Mutating a minibinder against a Pleosporales But2 domain protein

The target was the ubiquitin 3 binding protein But2 C-terminal domain-containing protein from Pleosporales, possibly represented here by a single domain.

Target sequence: MRTFFIASLAFGISTTAKDLVERRLPSLIVPLSKYQADVPQNTQKKVYIDHNIFTEVSFDVPSNNATECKLGFYINTEPTRGAPWTIWGEAPYLFDVLRLRPIMNKDADTWNRHPEIDGWAATVEVSKSGDVNIFGGRLPCVKGEAAQFLLTPGSERDFGLNWFELKDPLHGITYEMYA

Starting minibinder sequence: DVNDDGLRAYISPYLLPEGNYVLARVLYEKDGEWKAAMFRFYFDNEEEKKKFEEYKEEIKKEAIELVKEL

Co-folded model of the target and the binder:
């Protein structure tokens, strides 16, 4: 048997696109502020990332038939429909998405006390024009559970970014499931 | 933040309160592709942990050397 080519489709497990079956926005957005390092901030509407403010995010992951999960990040630059977002300081603008043990507590988490980081999930690059690159971002599907992450600066440059999460038009970080 | 021939290491800017380690992420380019590697560096005791800023550059250099061995 000669194989194949199966035409690229057989090797295309990694080249065969799956269909999106679910996209979730964070259900919790919890800043951790060095300026108020022992004061819980609770869930907010805005993600902040700079060297003095990290943000925890939690996704409620449904049960479904997905076989592949990944993080998304979207910046809508349309002037009349975009959410406010800010990026400042010295390029390159990188943030890390670090996997948390899924024990976030919006009423208790602080800069000095938050769930343990147990892995790297992604690094995201954003430009001032809203161009996005994601390094990594493939995840096990944790169906029926919370998927929780800490968003931190991805470099030592003095920079920051912040955004609101919007579903329409899509803007911010997402948890995406494919089948 | 180290820019050694396309290698960029970042170390968490604070000690992780619930861990006895610091994370170093190296973003690097190999074969025309950007990749990331993540390393954990454990402190032996609280004295070393308190001296994180003094060890920071040494940890970054170690993380970069580890990536060069990949």
């Amino acid at each position: 048997m000669r194989t194949f080519f199966i035409a690229s489709l057989a090797f295309g497990i990694s080249t065969t696109a799956k269909d999106l079956v679910e996209r979730r926005l964070p259900s919790l957005i919890v800043p951790l502020s060095k300026y108020q390092a022992d004061v819980p901030q609770n869930t907010q509407k805005k993600v902040y990332i700079d060297h003095n403010i990290f943000t925890e995010v939690s996704f409620d992951v449904p049960s479904n038939n997905a076989t592949e999960c990944k993080l998304g990040f979207y910046i809508n630059t349309e002037p009349t429909r975009g959410a406010p977002w800010t990026i400042w300081g010295e390029a390159p603008y990188l943030f890390d998405v670090l996997r948390l043990r899924p024990i976030m507590n919006k009423d208790a988490d602080t800069w000095n006390r938050h769930p343990e980081i147990d892995g790297w999930a992604a690094t995201v690059e954003v430009s001032k024009s809203g161009d996005v690159n994601i390094f990594g971002g493939r995840l096990p599907c944790v169906k029926g559970e919370a998927a929780q992450f800490l968003l931190t600066p991805g470099s030592e440059r003095d920079f920051g970014l912040n955004w609101f999460e919007l579903k329409d038009p899509l803007h911010g970080i997402t948890y995406e499931m494919y089948a | 933040d180290v820019n050694d021939d396309g290698l960029r290491a970042y170390i968490s800017p604070y000690l992780l309160p619930e861990g006895n380690y610091v994370l170093a992420r190296v973003l690097y380019e190999k074969d025309g592709e950007w990749k990331a590697a993540m390393f954990r560096f454990y402190f032996d005791n609280e004295e070393e942990k308190k001296k994180f800023e003094e060890y920071k550059e040494e940890i970054k250099k170690e993380a970069i050397e580890l990536v060069k061995e990949l």

All structures, and all judgments of whether a mutation strengthened, weakened or preserved binding, were computed rather than measured.

1. The R8S candidate, modelled with the target, seemed a weaker binder than the starting design, which remained the incumbent. Arg8, in the binder's second strand, had only grazed the target's Pro92, and with serine there the binder could not be placed reliably. So faint a contact did not explain the decline.

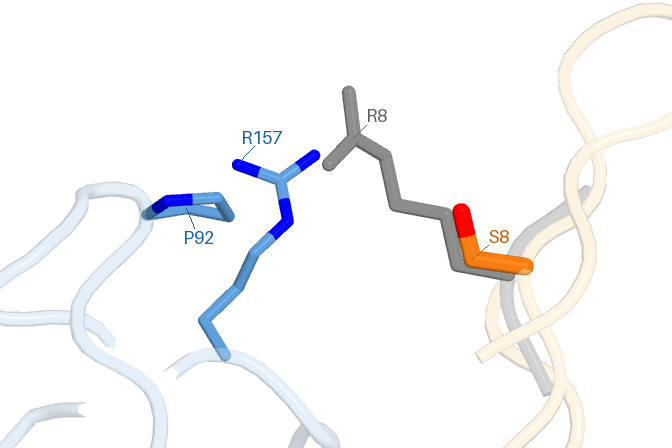
R8S near target Pro92 and Arg157, with the variant laid onto the earlier pose, the old side chain gray, the new one orange and target residues blue. Here and below, any dashes link polar atoms that lie close in one sampled model; the text goes by what most predictions agree on, which may be fewer bonds.

2. For R25V, the predicted interface was worse than the incumbent's. Arg25, in the third strand, had formed a salt bridge with target Asp96 and hydrogen bonds to Thr123 and the backbone of Gly154. Valine suits a strand, but its short, nonpolar side chain can supply none of these bonds, which probably explained why no dependable binding arrangement emerged.

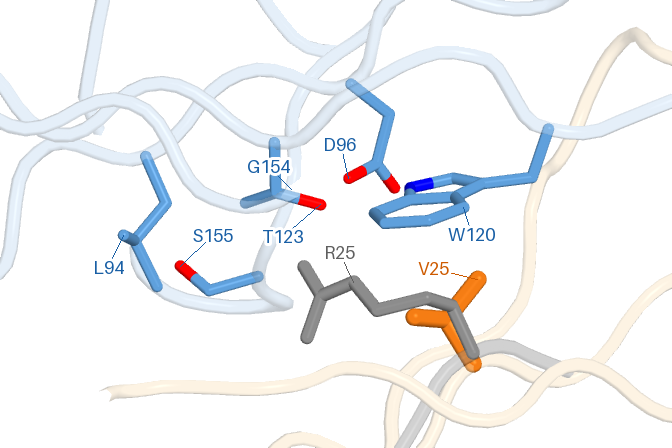
R25V, laid onto the earlier pose, with target Asp96, Trp120, Thr123 and Gly154.

3. In the computed complex, Y10W bound about as favorably as the incumbent and was not kept. Tyr10, in the second strand, had rested against target Ser155. The larger tryptophan spread across His51, Asp96 and the loop stretch from Pro153 to Glu156, and hydrogen-bonded to the Ser155 backbone. Binder Asp44 also gained a hydrogen bond to the backbone of target Met1. A wider footprint thus brought no clear predicted benefit.

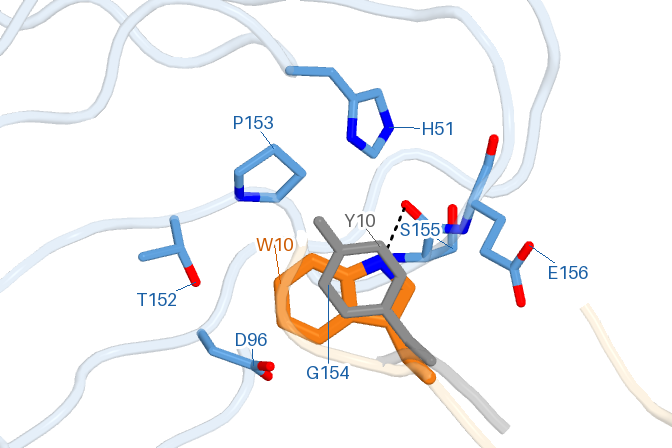
Y10W beside target His51, Asp96 and Thr152 through Glu156.

4. The model suggested that P13L enhanced recognition of the target, and this candidate became the incumbent. Pro13, in the second strand, had brushed target His51, whereas leucine made no consistent contact, and binder Lys56 lost its salt bridge to target Glu156. The contacts did not account for the gain. Proline lacks an amide hydrogen and fits poorly in most strands, so its removal may have given the binder's sheet a more suitable shape.

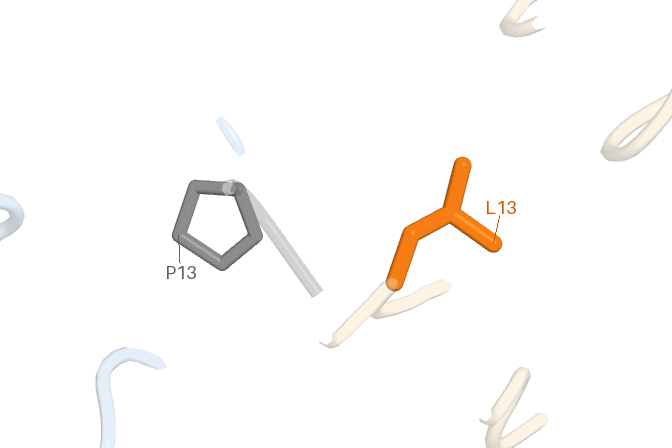
P13L, with the old binder laid onto the new pose and no target residue close enough to be drawn.

5. The R25A candidate appeared in the model to be a far weaker binder than the incumbent. In the Leu13 background, Arg25 had paired with target Asp96, lain against Trp120 and hydrogen-bonded to the Gly154 backbone. Alanine removed both the charged tip and most of the aliphatic stem, and the position of the binder became uncertain. As with valine, the likely cause was the loss of an anchoring side chain.

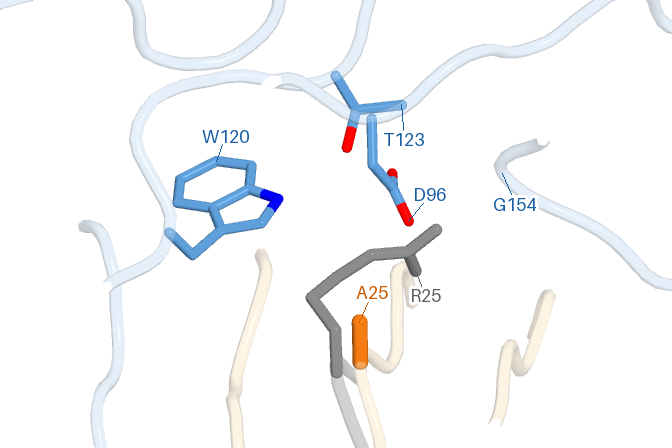
R25A with target Asp96, Trp120, Thr123 and Gly154.

6. The interface computed for R25D was far worse than the incumbent's, and no trustworthy complex was obtained. Aspartate could not reproduce arginine's bonds to target Asp96 and Gly154, and it would have directed a negative charge toward an acidic partner. Repulsion may have contributed, although the alanine result suggested that losing the long, basic side chain was damaging enough.

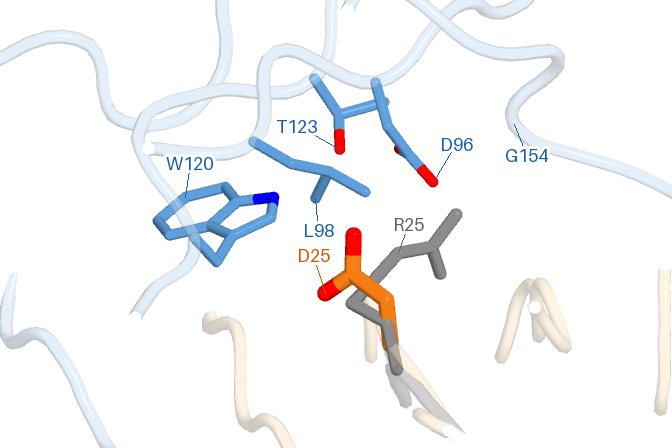
R25D with target Asp96, Leu98, Trp120, Thr123 and Gly154.

7. When modelled with the target, R40T bound less favorably than the incumbent. Arg40, in the fourth strand, had donated a hydrogen bond to the backbone of target Ile117. Threonine lost that bond and only skimmed Thr3 and Phe4. Binder Lys56 regained its salt bridge to target Glu156, but the mutation was still set aside. Position 40 seemingly needed more reach than threonine offered.

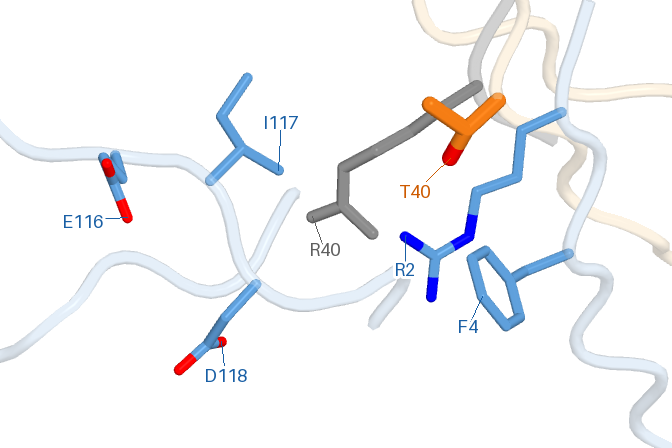
R40T near target Arg2, Phe4, Glu116, Ile117 and Asp118.

8. Y21F/L23Y/R25N/K60R was predicted to hinder recognition relative to the incumbent. In the third strand, Phe21 gave up tyrosine's faint contact with target Glu116. Tyr23 kept leucine's contact with Ile117, adding a hydrogen bond to its backbone and a contact with Ile6. Asn25 still met Trp120, but offered Asp96 only a neutral hydrogen bond and lost the bond to Gly154. In the helix, Arg60 preserved the salt bridge to Glu156. Elsewhere, binder Met38 shifted from target Trp120 to Leu98. The lost charge at position 25 was a plausible cause, though the mutations could not be separated.

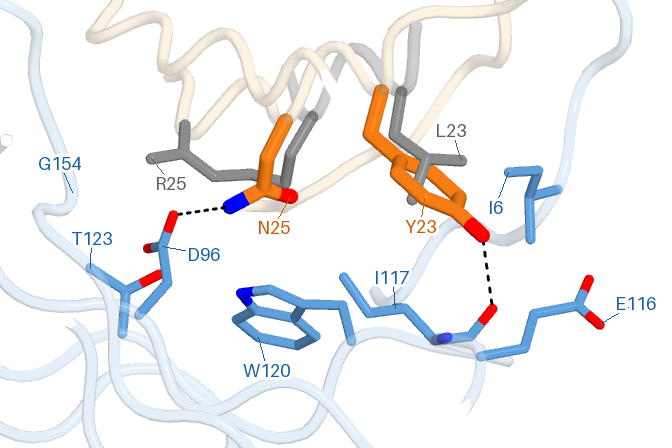
R25N and L23Y with target Ile6, Asp96, Ile117, Trp120 and Gly154.

9. The modelled L23M/A36Y/R40E/K60L candidate seemed a far weaker binder than the incumbent and had no well-defined position on the target. Leu23 had touched target Ile117, Ala36 in the fourth strand had sat against Trp120, Arg40 had bonded to the Ile117 backbone, and Lys60 had paired with Glu156. Tyrosine may have crowded Trp120, while glutamate and leucine could not replace the bonds of the two basic residues. No single mutation could be blamed.

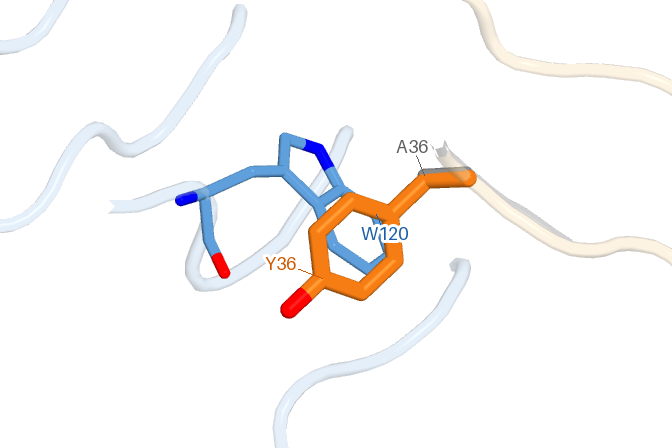
A36Y beside target Trp120, with the variant laid onto the earlier pose.

10. For R25K, the computed interface was better than the incumbent's, and the mutation was carried forward with P13L. Lysine retained the salt bridge to target Asp96, the contact with Trp120 and the hydrogen bond to the Gly154 backbone, and it also nestled against Asp96. Binder Phe39 gained a contact with target Thr3, binder Ser12 lost one with Gly154, and binder Glu57 no longer lay close to the like charge of Glu156. Taken with the other substitutions at position 25, this suggested that the site needed a long, positive side chain, and that lysine's compact tip fitted more easily than arginine's broad one.

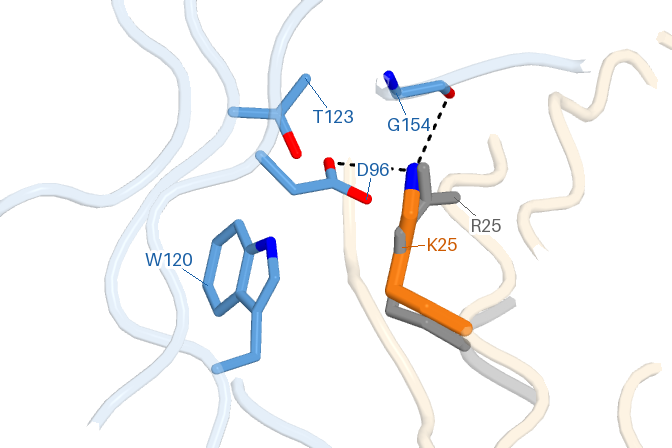
R25K with target Asp96, Trp120, Thr123 and Gly154.

11. In the calculations, Y14V/M38I/R40T/Y42L bound far less favorably than the incumbent, and its placement was unreliable. Tyr14, in the second strand, had made no persistent contact in the incumbent, but the other three residues lay where the binder's fourth strand paired with the target's N-terminal strand. Met38 had formed backbone hydrogen bonds with target Ile6 and Ala7, Arg40 with Phe4, and Tyr42 with Arg2. Their side chains had covered Arg2, Phe4, Ile6, Gly119 and Trp120. Backbone pairing depends partly on the packing around it, so changing all three may have loosened this shared sheet.

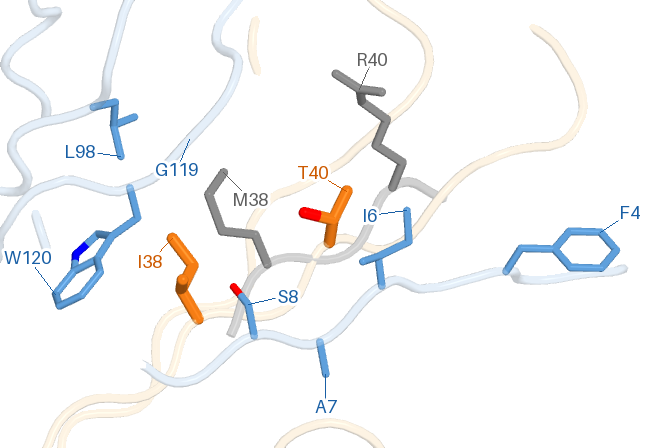
M38I and R40T with target Phe4, Ile6, Ala7, Gly119 and Trp120.

12. The model indicated that E18Q/K35R/Y42E/F52Y improved recognition, and this candidate became the incumbent. Gln18, in a loop, settled against target Arg113, which glutamate had only grazed. Arg35, in the fourth strand, made a firmer contact with Ala10 than lysine had. Glu42 kept the backbone pairing with Arg2 and the contact with Phe4, and added a salt bridge to Arg2. Helix position 52 made no lasting target contact with either side chain. Elsewhere, binder Ser12 and Lys56 recovered their contacts with target Gly154 and Glu156, respectively, while binder Phe39 left Thr3. The new charge pair was an attractive explanation, but its contribution was not isolated.

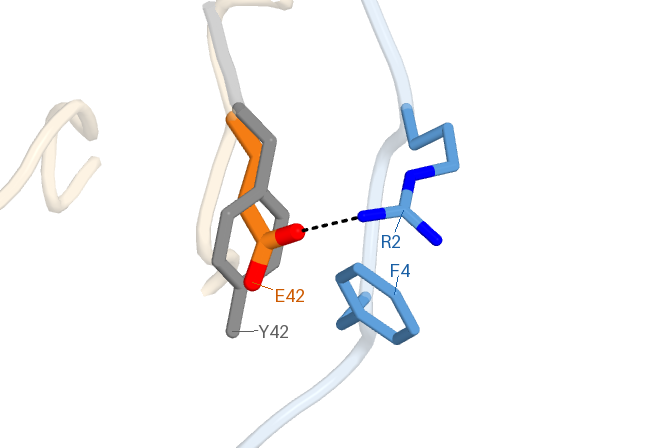
Y42E beside target Arg2 and Phe4.

13. The R40K candidate, modelled in the complex, seemed about equal to the incumbent as a binder and was not adopted. Lysine kept arginine's backbone pairing with target Phe4 and its contact with Ile6, and also leaned on Phe4. Binder Ala36 gained a contact with target Phe11. Unlike threonine, lysine preserved both length and positive charge, either of which might explain why it was tolerated.

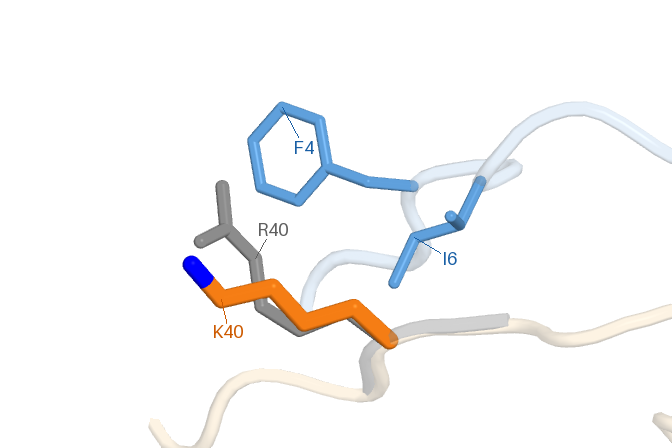
R40K beside target Phe4 and Ile6.

14. The predicted interface of M38I was worse than the incumbent's. Isoleucine maintained the backbone bonds to target Ile6 and Ala7 and still touched Ile6 and Trp120, but lost methionine's contact with Gly119. The salt bridge from binder Lys56 to target Glu156 also disappeared, while new hydrogen bonds joined binder Tyr21 to target Glu116 and binder Trp34 to the Phe11 backbone. A flexible, unbranched side chain probably reached the surface beside Gly119 better than a branched one of similar size.

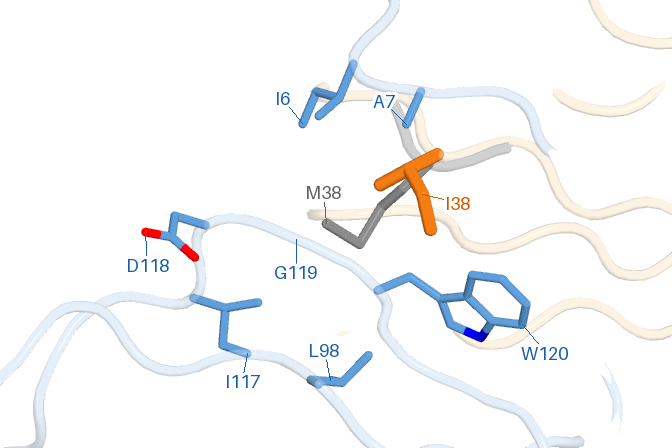
M38I among target Ile6, Ala7, Leu98, Gly119 and Trp120.

15. In the modelled complex, Y14W/L27M/M38L/R40I bound far less favorably than the incumbent. Tyr14 had by now been lying against target Phe54, His114 and Ile117 and hydrogen-bonding to His114. Tryptophan kept only Ile117 of these and moved toward Asp96, Leu98 and Trp120. Met27, in the third strand, retained Thr123 and Phe135 and added Leu94. Leu38 and Ile40 preserved the strand pairing, but leucine, like isoleucine at position 38, missed Gly119. Binder Ser12 lost contacts with target Gly154 and Ser155, and binder Pro17 left Asn112. The added hydrophobic contacts apparently could not offset these losses, though each mutation's share was unknown.

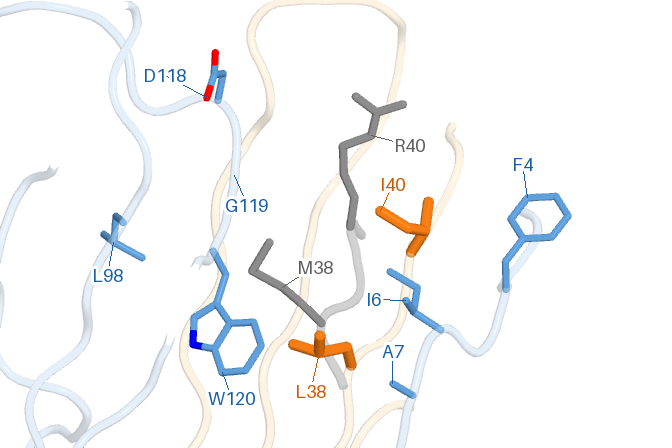
M38L and R40I with target Phe4, Ile6, Ala7, Gly119 and Trp120.

16. According to the model, S12Y/R35K/A37G/F39Q greatly hindered recognition compared with the incumbent. Ser12, in the second strand, had hydrogen-bonded to target Asp96 and the backbone of Pro153, Gly154 and Ser155. Tyrosine still touched that loop but exchanged these bonds for one to His51. In the fourth strand, Lys35 lost the contact with Ala10, Gly37 lost alanine's faint contacts, and Gln39 lost phenylalanine's packing against Phe5. Binder Met38 and Phe41 also parted from target Ile6 and Met1, respectively, and the salt bridge from Glu42 to Arg2 broke. Both the polar network and the shared sheet seemed to suffer, so the decline could not be assigned to one mutation.

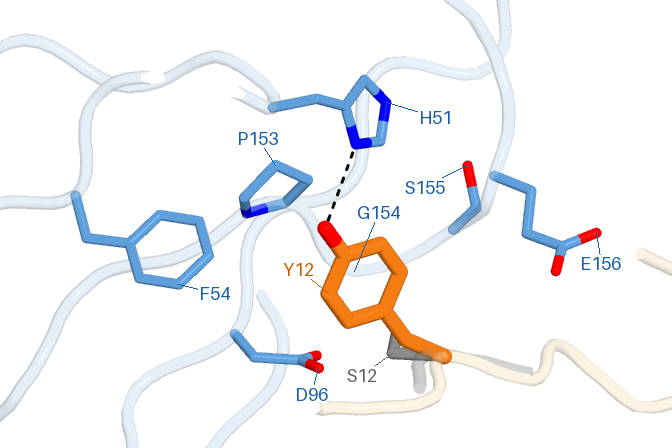
S12Y with target His51, Phe54, Asp96 and Pro153 through Glu156.

The best design was candidate 12, which carried P13L/E18Q/R25K/K35R/Y42E/F52Y. Its interface was modelled with confidence, and it was predicted to bind far better than the starting design.

Final minibinder sequence: DVNDDGLRAYISLYLLPQGNYVLAKVLYEKDGEWRAAMFRFEFDNEEEKKKYEEYKEEIKKEAIELVKEL

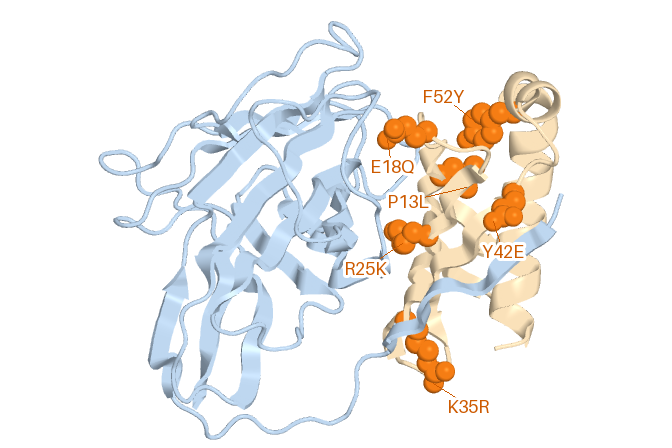
The whole final complex, with the target pale blue, the binder pale orange and the side chains that differ from the start as orange spheres.

The predictions favored a long, positive side chain at binder position 25, preferably lysine, to pair with target Asp96, lie against Trp120 and bond to the Gly154 backbone. Nearby, the small, polar Ser12 linked Asp96 to the loop around Gly154. Tyr14 met target Phe54, His114 and Ile117, while Leu23, Leu27 and Trp34 covered Ile117 and Phe135. Lys56 and Lys60 complemented target Glu156, and Asp1 complemented Arg157. Away from direct contact, leucine was preferred to proline at position 13.

They also favored a fourth strand paired with the target's N-terminal strand, with flexible methionine at position 38 and arginine or lysine at 40. The best design placed small Ala36 against target Trp120, aromatic Phe39 against Phe5 and acidic Glu42 opposite Arg2, although these choices were tested only in combinations. The clearest things to avoid were short or acidic residues at 25, isoleucine at 38 and threonine at 40. Bulkier residues at 12, 14 and 36 were suspect on weaker evidence, and extra contact alone was no guarantee of better predicted binding.